# A minibinder for a bacterial GTP-binding protein

Our target is a GTP-binding protein from Pseudomonadota. The site is a face of beta strands and their neighbouring loops, and against it lies a 64-residue binder with two helices. Every structure and binding effect we will see comes from computation, not measurement.

Here is the target: GLLGVGAESEVHIDGRKTHHDHHDGEDDDHDHDAFDSISIKLPQADEAVLLKALTQLVVQHGILRVKGFAAIPGKPMRMLIQGVGTRFDKHFDRAWRTDEERLTNLVLIGQELDAAALEAQLNAAIAG

And here is our starting binder: MSPAERELRRMLRKFLRHQRNADEYLRERGYEFDEGYERWEREDIEYFIRRFRPRIERRYRRLQ

Structure prediction before any mutation:
Amino acid sequence: GLLGVGAESEVHIDGRKTHHDHHDGEDDDHDHDAFDSISIKLPQADEAVLLKALTQLVVQHGILRVKGFAAIPGKPMRMLIQGVGTRFDKHFDRAWRTDEERLTNLVLIGQELDAAALEAQLNAAIAG
Amino acid sequence: MSPAERELRRMLRKFLRHQRNADEYLRERGYEFDEGYERWEREDIEYFIRRFRPRIERRYRRLQ
């Protein structure tokens, strides 16, 4: 898990690169097409507003994949979200548990991602 | 197998590793995968190839 508590920090999920880079190519000096993954926590947001914001983010920043779940106001169910490019699928999977904080938690995968900028853009878009 | 295809496959493996890490992070938060996982993985691969193959082929396209 990540530290997580404050919720406003930028968080990188680089997959614990410290000890599992076993299959790197040996013929290349370096891989200049490295990928980043980041996690973002957002407050509850209207479903349509959230999906519009995510779509714009994907187009503007070349996001390859979106995965996670969202907290939709007025809905006691958690919404699973998946995106490949600008194609999104969503559905409610289960009710929020009483020990869960109702917030949106997403992982974005792409290249050269600026976690702070992406988080700021999403928060601005859903805050209205 | 061409050098460009070999590099594309190497990049794809790294991309899918990031997806596995994301899945693990989300699973710790109660996210579970159901039907459609294989369909989404296939779409991931197709989208990845469409985005990166032209760029990689250009990089390895030596008129030699």

Each step mutates the running best, beginning with this design.

## Step 1: D44→E

We alter the binder by D44→E, and its predicted grip tightens. On helix 2, both acids pack against target R65 and form a salt bridge with it. The longer glutamate may allow a better fit: the pose shifts, and binder Q19 now meets that arginine too. We carry E44 forward.

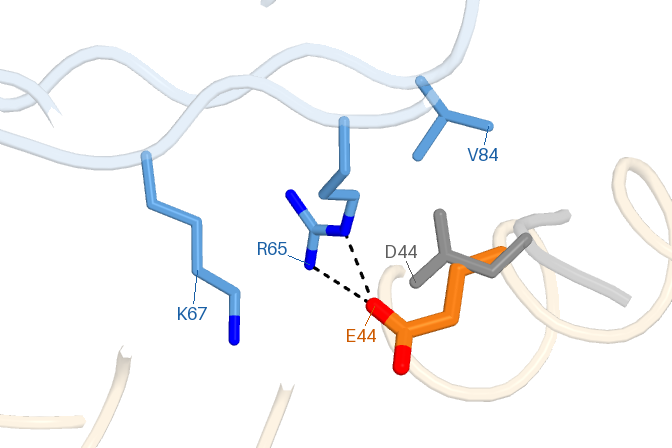
D44→E beside target R65, K67 and V84, with the old side chain gray, the new one orange and target residues blue. Here and below, any dashes link polar atoms that lie close in one sampled model; the discussion ignores those that don't recur across predictions.

## Step 2: Y37→L

Within the binder, Y37→L hardly alters predicted affinity. The pose moves, but neither side chain at this helix 2 position holds a steady contact with the target. Y37 stays.

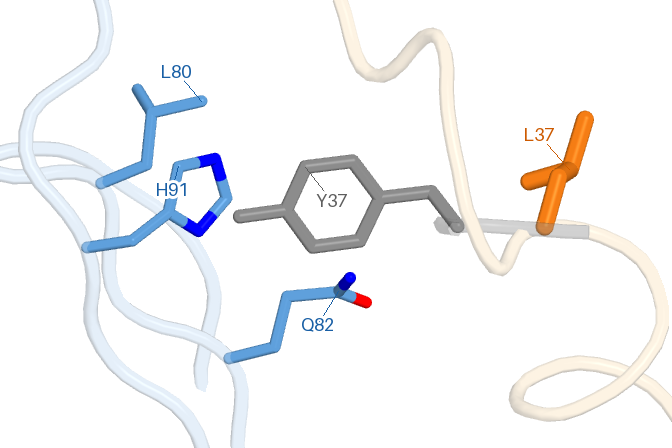
Y37→L near target L80, Q82 and H91.

## Step 3: R51→M

With R51→M, the binder is expected to rank alongside the running best. Arginine on helix 2 rests against target L64, while methionine finds no lasting partner, so that contact seems dispensable. We keep R51.

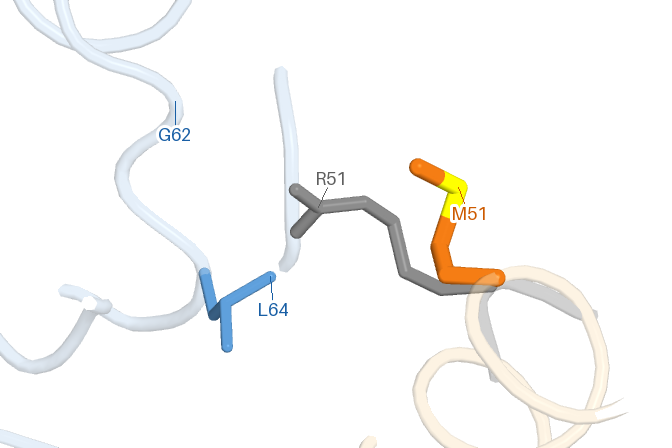
R51→M near target G62 and L64.

## Step 4: K14→F

Now, when it comes to K14→F, predicted binding gets worse. Both residues pack against target F35 from helix 1. The pose shifts, adding some packing but bringing binder R39 near the likewise positive target R87. That also happens harmlessly in step 2, so the contacts leave this loss unexplained.

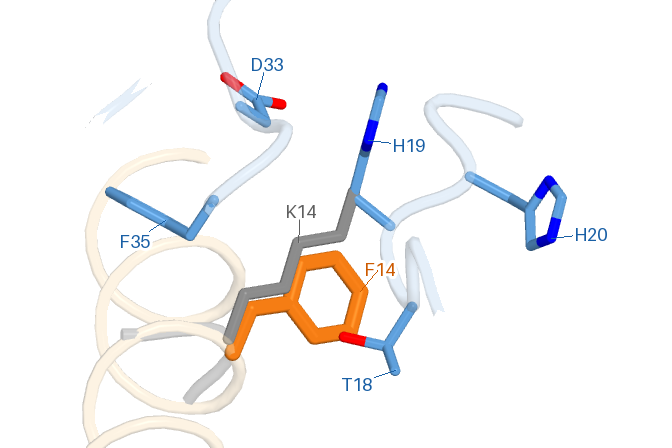
K14→F near target H19, D33 and F35, with the old binder laid onto the new pose.

## Step 5: D23→T

We make D23→T, and the modelled grip is much as it was. A salt bridge from helix 1 to target K67 becomes a hydrogen bond, apparently an adequate substitute. D23 stays.

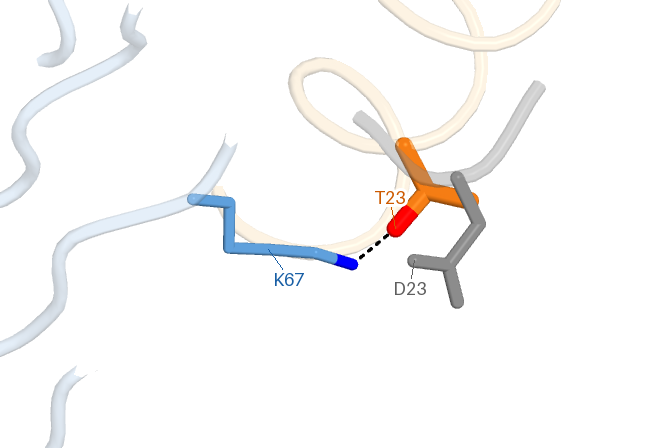
D23→T beside target K67.

## Step 6: E43→K/R51→N

The E43→K/R51→N pair decreases predicted affinity. Helix 2 loses its salt bridge to target R87, offering that arginine a positive lysine instead, and position 51 lets go of target L64. Step 3 makes the charge reversal our likelier suspect, though neither mutation is tested alone.

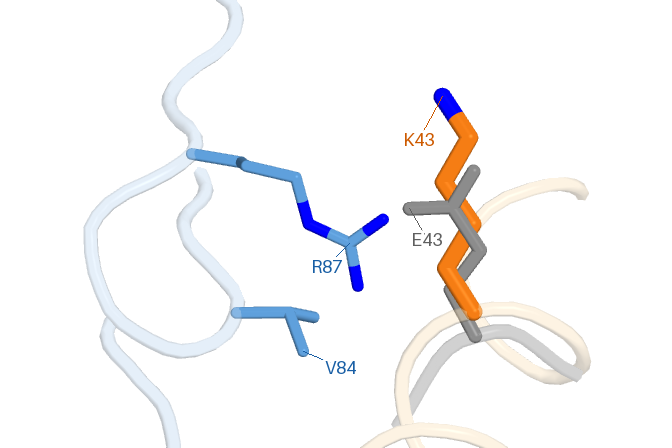
E43→K near target V84 and R87.

## Step 7: Y47→F

With Y47→F, our prediction is about level with the running best. Either ring on helix 2 covers target L64, V84 and G85, suggesting that the hydroxyl adds little. We keep Y47.

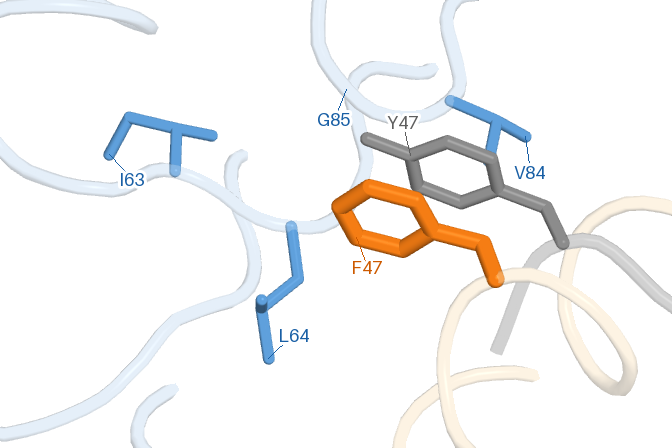
Y47→F beside target L64, V84 and G85.

## Step 8: Y47→P/R55→H

As for Y47→P/R55→H, computed binding gets worse. Proline gives up the ring's packing, only grazes target V84, and may distort helix 2. Further along that helix, histidine loses arginine's hydrogen bond to target Q111. Either could matter.

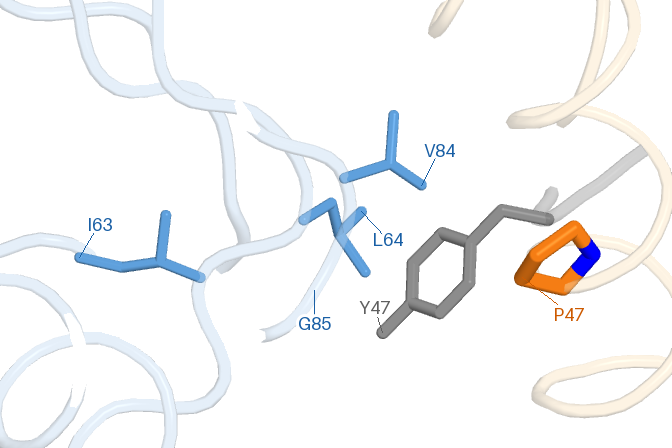
Y47→P near target L64, V84 and G85.

## Step 9: W40→A

We trim the binder with W40→A, and its predicted grip stays about the same. Tryptophan on helix 2 spans target Q82, G83, V84 and D89, while alanine reaches only Q82. The shifted pose may compensate, since binder D34 gains a hydrogen bond to target H91. W40 stays.

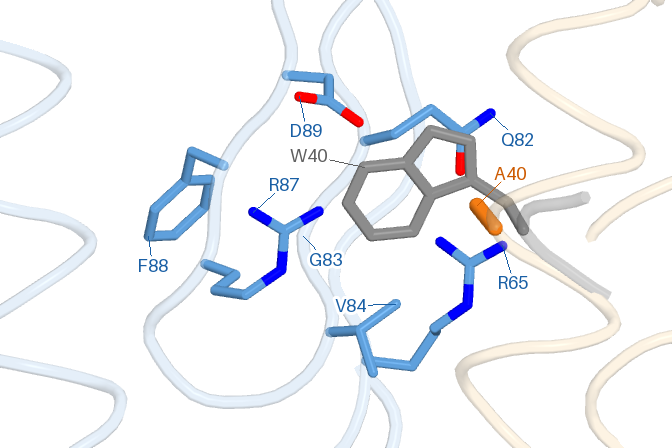
W40→A near target Q82, G83, V84 and D89.

## Step 10: Y47→T/R51→L

Within helix 2, Y47→T/R51→L lowers predicted affinity. Of the ring's partners, threonine keeps only target V84, and leucine merely brushes target L64. As the pose moves, binder F52 also leaves that leucine, although binder F48 reaches it. Poorer coverage of this hydrophobic patch is a plausible cause.

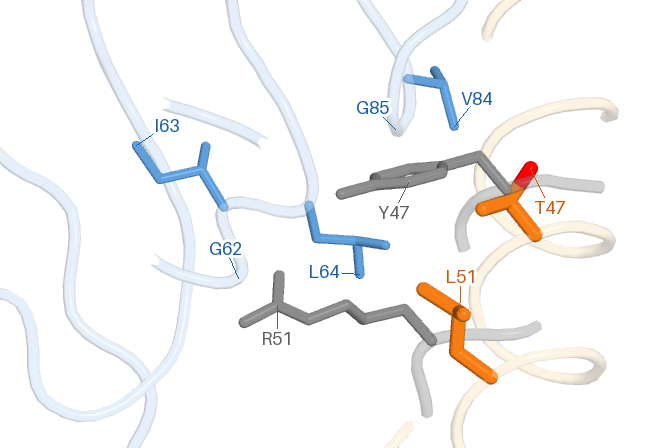
Y47→T/R51→L near target G62, L64, V84 and G85.

## Step 11: E44→D/R51→E

With E44→D/R51→E, the binder is expected to fall below the running best. Aspartate still pairs with target R65, while the new glutamate loses touch with target L64. We are undoing step 1, which could explain the decline, but we cannot separate out the share of binder E51.

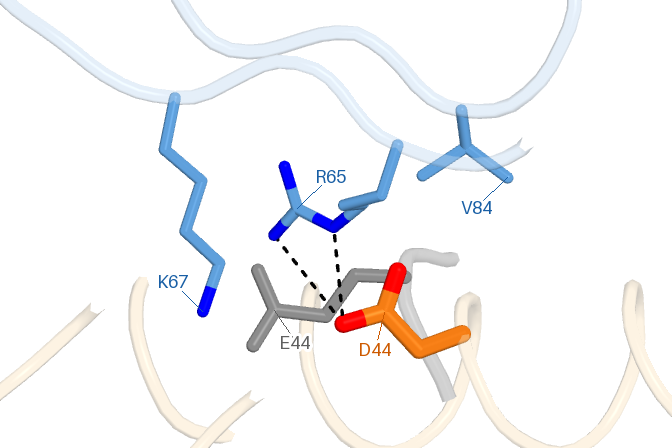
E44→D beside target R65, K67 and V84.

## Step 12: F15→N/F52→Y

Turning to F15→N/F52→Y, modelled binding weakens. On helix 1, asparagine keeps target F35 but loses L64 and I109. On helix 2, tyrosine also loses target L64, while adding a hydrogen bond to Q111. Both mutations bring polarity to an oily surface, which may be the cost.

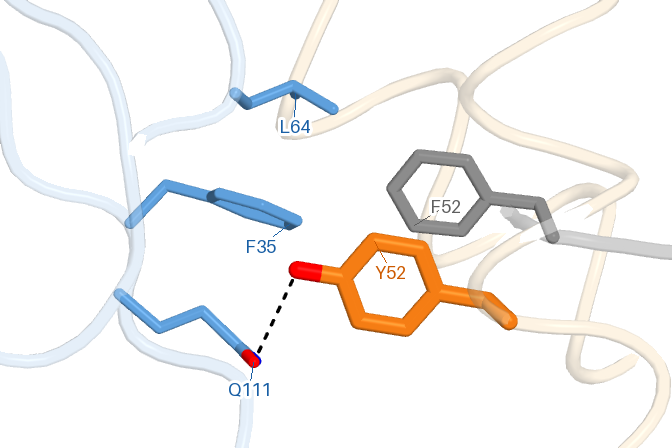
F52→Y near target F35, L64 and Q111.

## Step 13: F15→L

The binder takes F15→L, and its computed grip scarcely changes. Notice that leucine, like asparagine, keeps only target F35. So the ring's reach to target L64 and I109 seems optional, at least while the side chain remains hydrophobic. We keep F15.

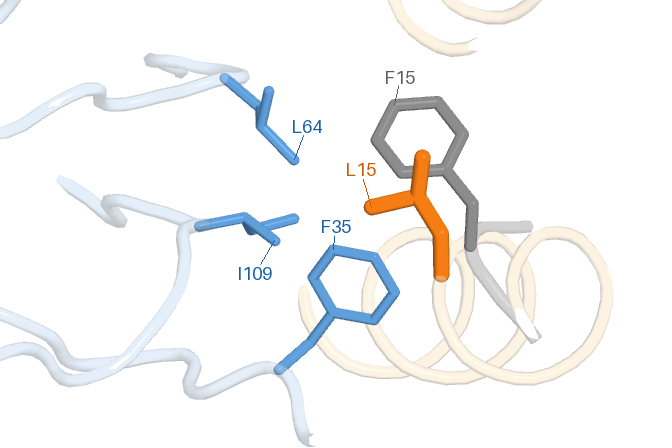
F15→L near target F35, L64 and I109.

## Step 14: N21→R/Y37→D

Together, N21→R/Y37→D increase predicted affinity. Position 21, on helix 1, has no steady target partner before or after. Position 37 goes from having none to forming a salt bridge with target K67 and a hydrogen bond with Q82, which leucine could not offer in step 2. That suggests an explanation, but neither mutation is isolated. Both join the running best.

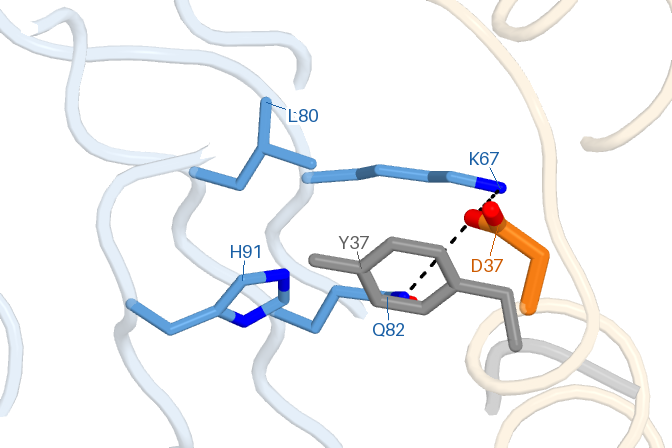
Y37→D near target K67, L80, Q82 and H91.

## Step 15: F48→H

With F48→H, the binder is predicted to rank far below the running best. Phenylalanine on helix 2 packs against target F35, whereas histidine, in a shifted pose, lies against target L64 and V84. Binder K14 loses target F35 too. Burying a polar ring among hydrophobic groups probably costs more than a new salt bridge from binder E41 to target R65 repays.

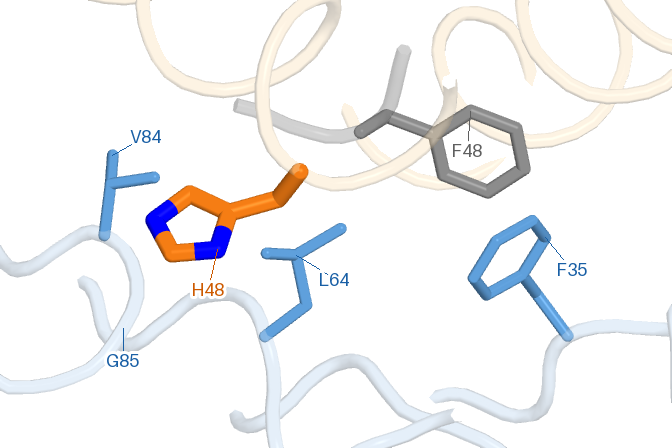
F48→H near target F35, L64 and V84.

## Step 16: F15→D

When we come to F15→D, predicted binding gets much worse. Aspartate still touches target F35 and even forms a salt bridge with R65. It loses target L64 and I109, but so does the tolerated leucine. The likelier problem is stripping water from a charge to place it in a hydrophobic cluster.

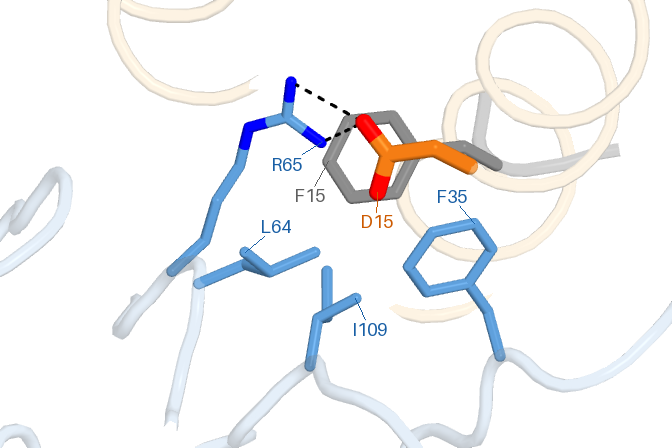
F15→D near target F35, L64, R65 and I109.

## Step 17: M11→R/F52→E

We alter the binder by M11→R/F52→E, and its modelled grip loosens. Arginine on helix 1 preserves the packing against target D33 and F35, adding a salt bridge to D33 and a hydrogen bond to its backbone. Glutamate hydrogen-bonds to target Q111 but gives up the ring's packing against F35, L64 and Q111. That loss may outweigh the new polar bonds.

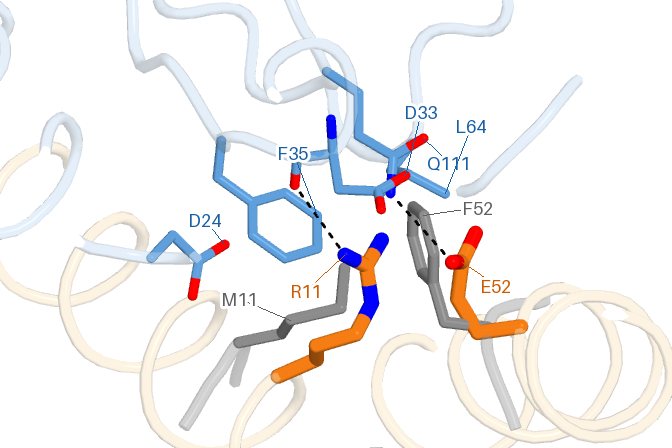
M11→R/F52→E near target D33, F35, L64 and Q111.

## Step 18: Y31→V

In the binder's connecting loop, Y31→V leaves predicted affinity about the same. Valine keeps target L80 and trades K67 and G68 for F69. As the pose shifts, binder E32 and D37 each lose a salt bridge while binder Y25 and L26 gain contacts, perhaps an even exchange. Y31 stays.

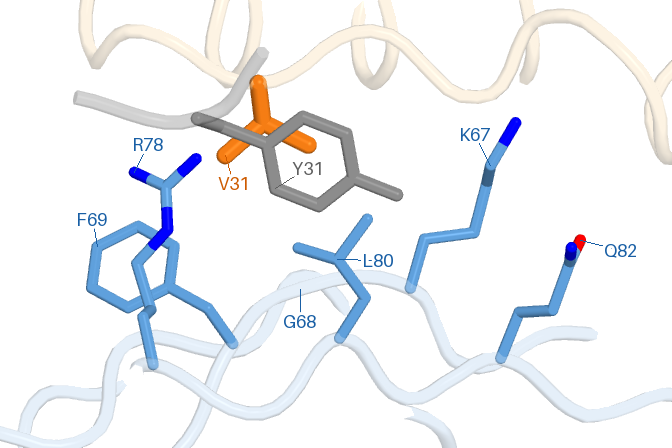
Y31→V near target K67, G68, F69 and L80.

## What this target wants

Our overall best carries N21→R/Y37→D/D44→E. It is predicted to bind far better than the start, with a confidently modelled interface.

Here is its sequence: MSPAERELRRMLRKFLRHQRRADEYLRERGYEFDEGDERWEREEIEYFIRRFRPRIERRYRRLQ

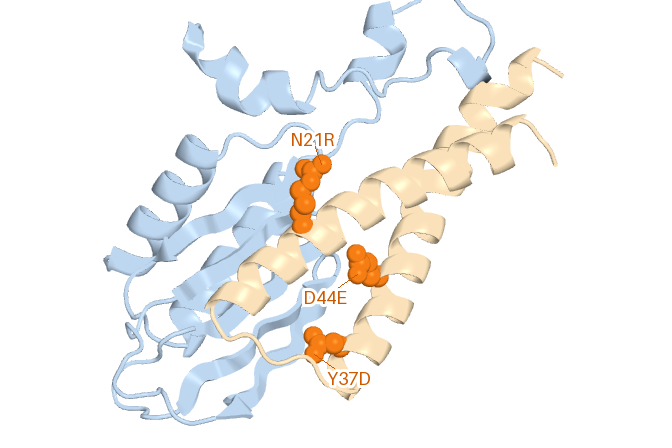
The final complex, with the target pale blue, the binder pale orange and the side chains of N21→R/Y37→D/D44→E as orange spheres.

The predictions favor a hydrophobic centre, with binder positions 15, 47, 48 and 52 covering target F35, L64, V84 and I109. Position 15 accepts phenylalanine or leucine, 47 accepts tyrosine or phenylalanine, and phenylalanine remains the best choice seen at 48 and 52.

Around that centre, they favor acids facing the target's basic residues: binder E44, rather than the shorter aspartate, at target R65; probably binder E43 at target R87; and binder D37, tested only together with R21, at target K67. Binder positions 23, 31, 40 and 51 each tolerate the single mutation tried.

Above all, the predictions argue against aspartate at binder position 15 and histidine at 48. Less directly, the paired mutations warn against removing the rings at 47 and 52 or reversing the charge at 43. In these models, a new salt bridge does not make up for a more polar centre.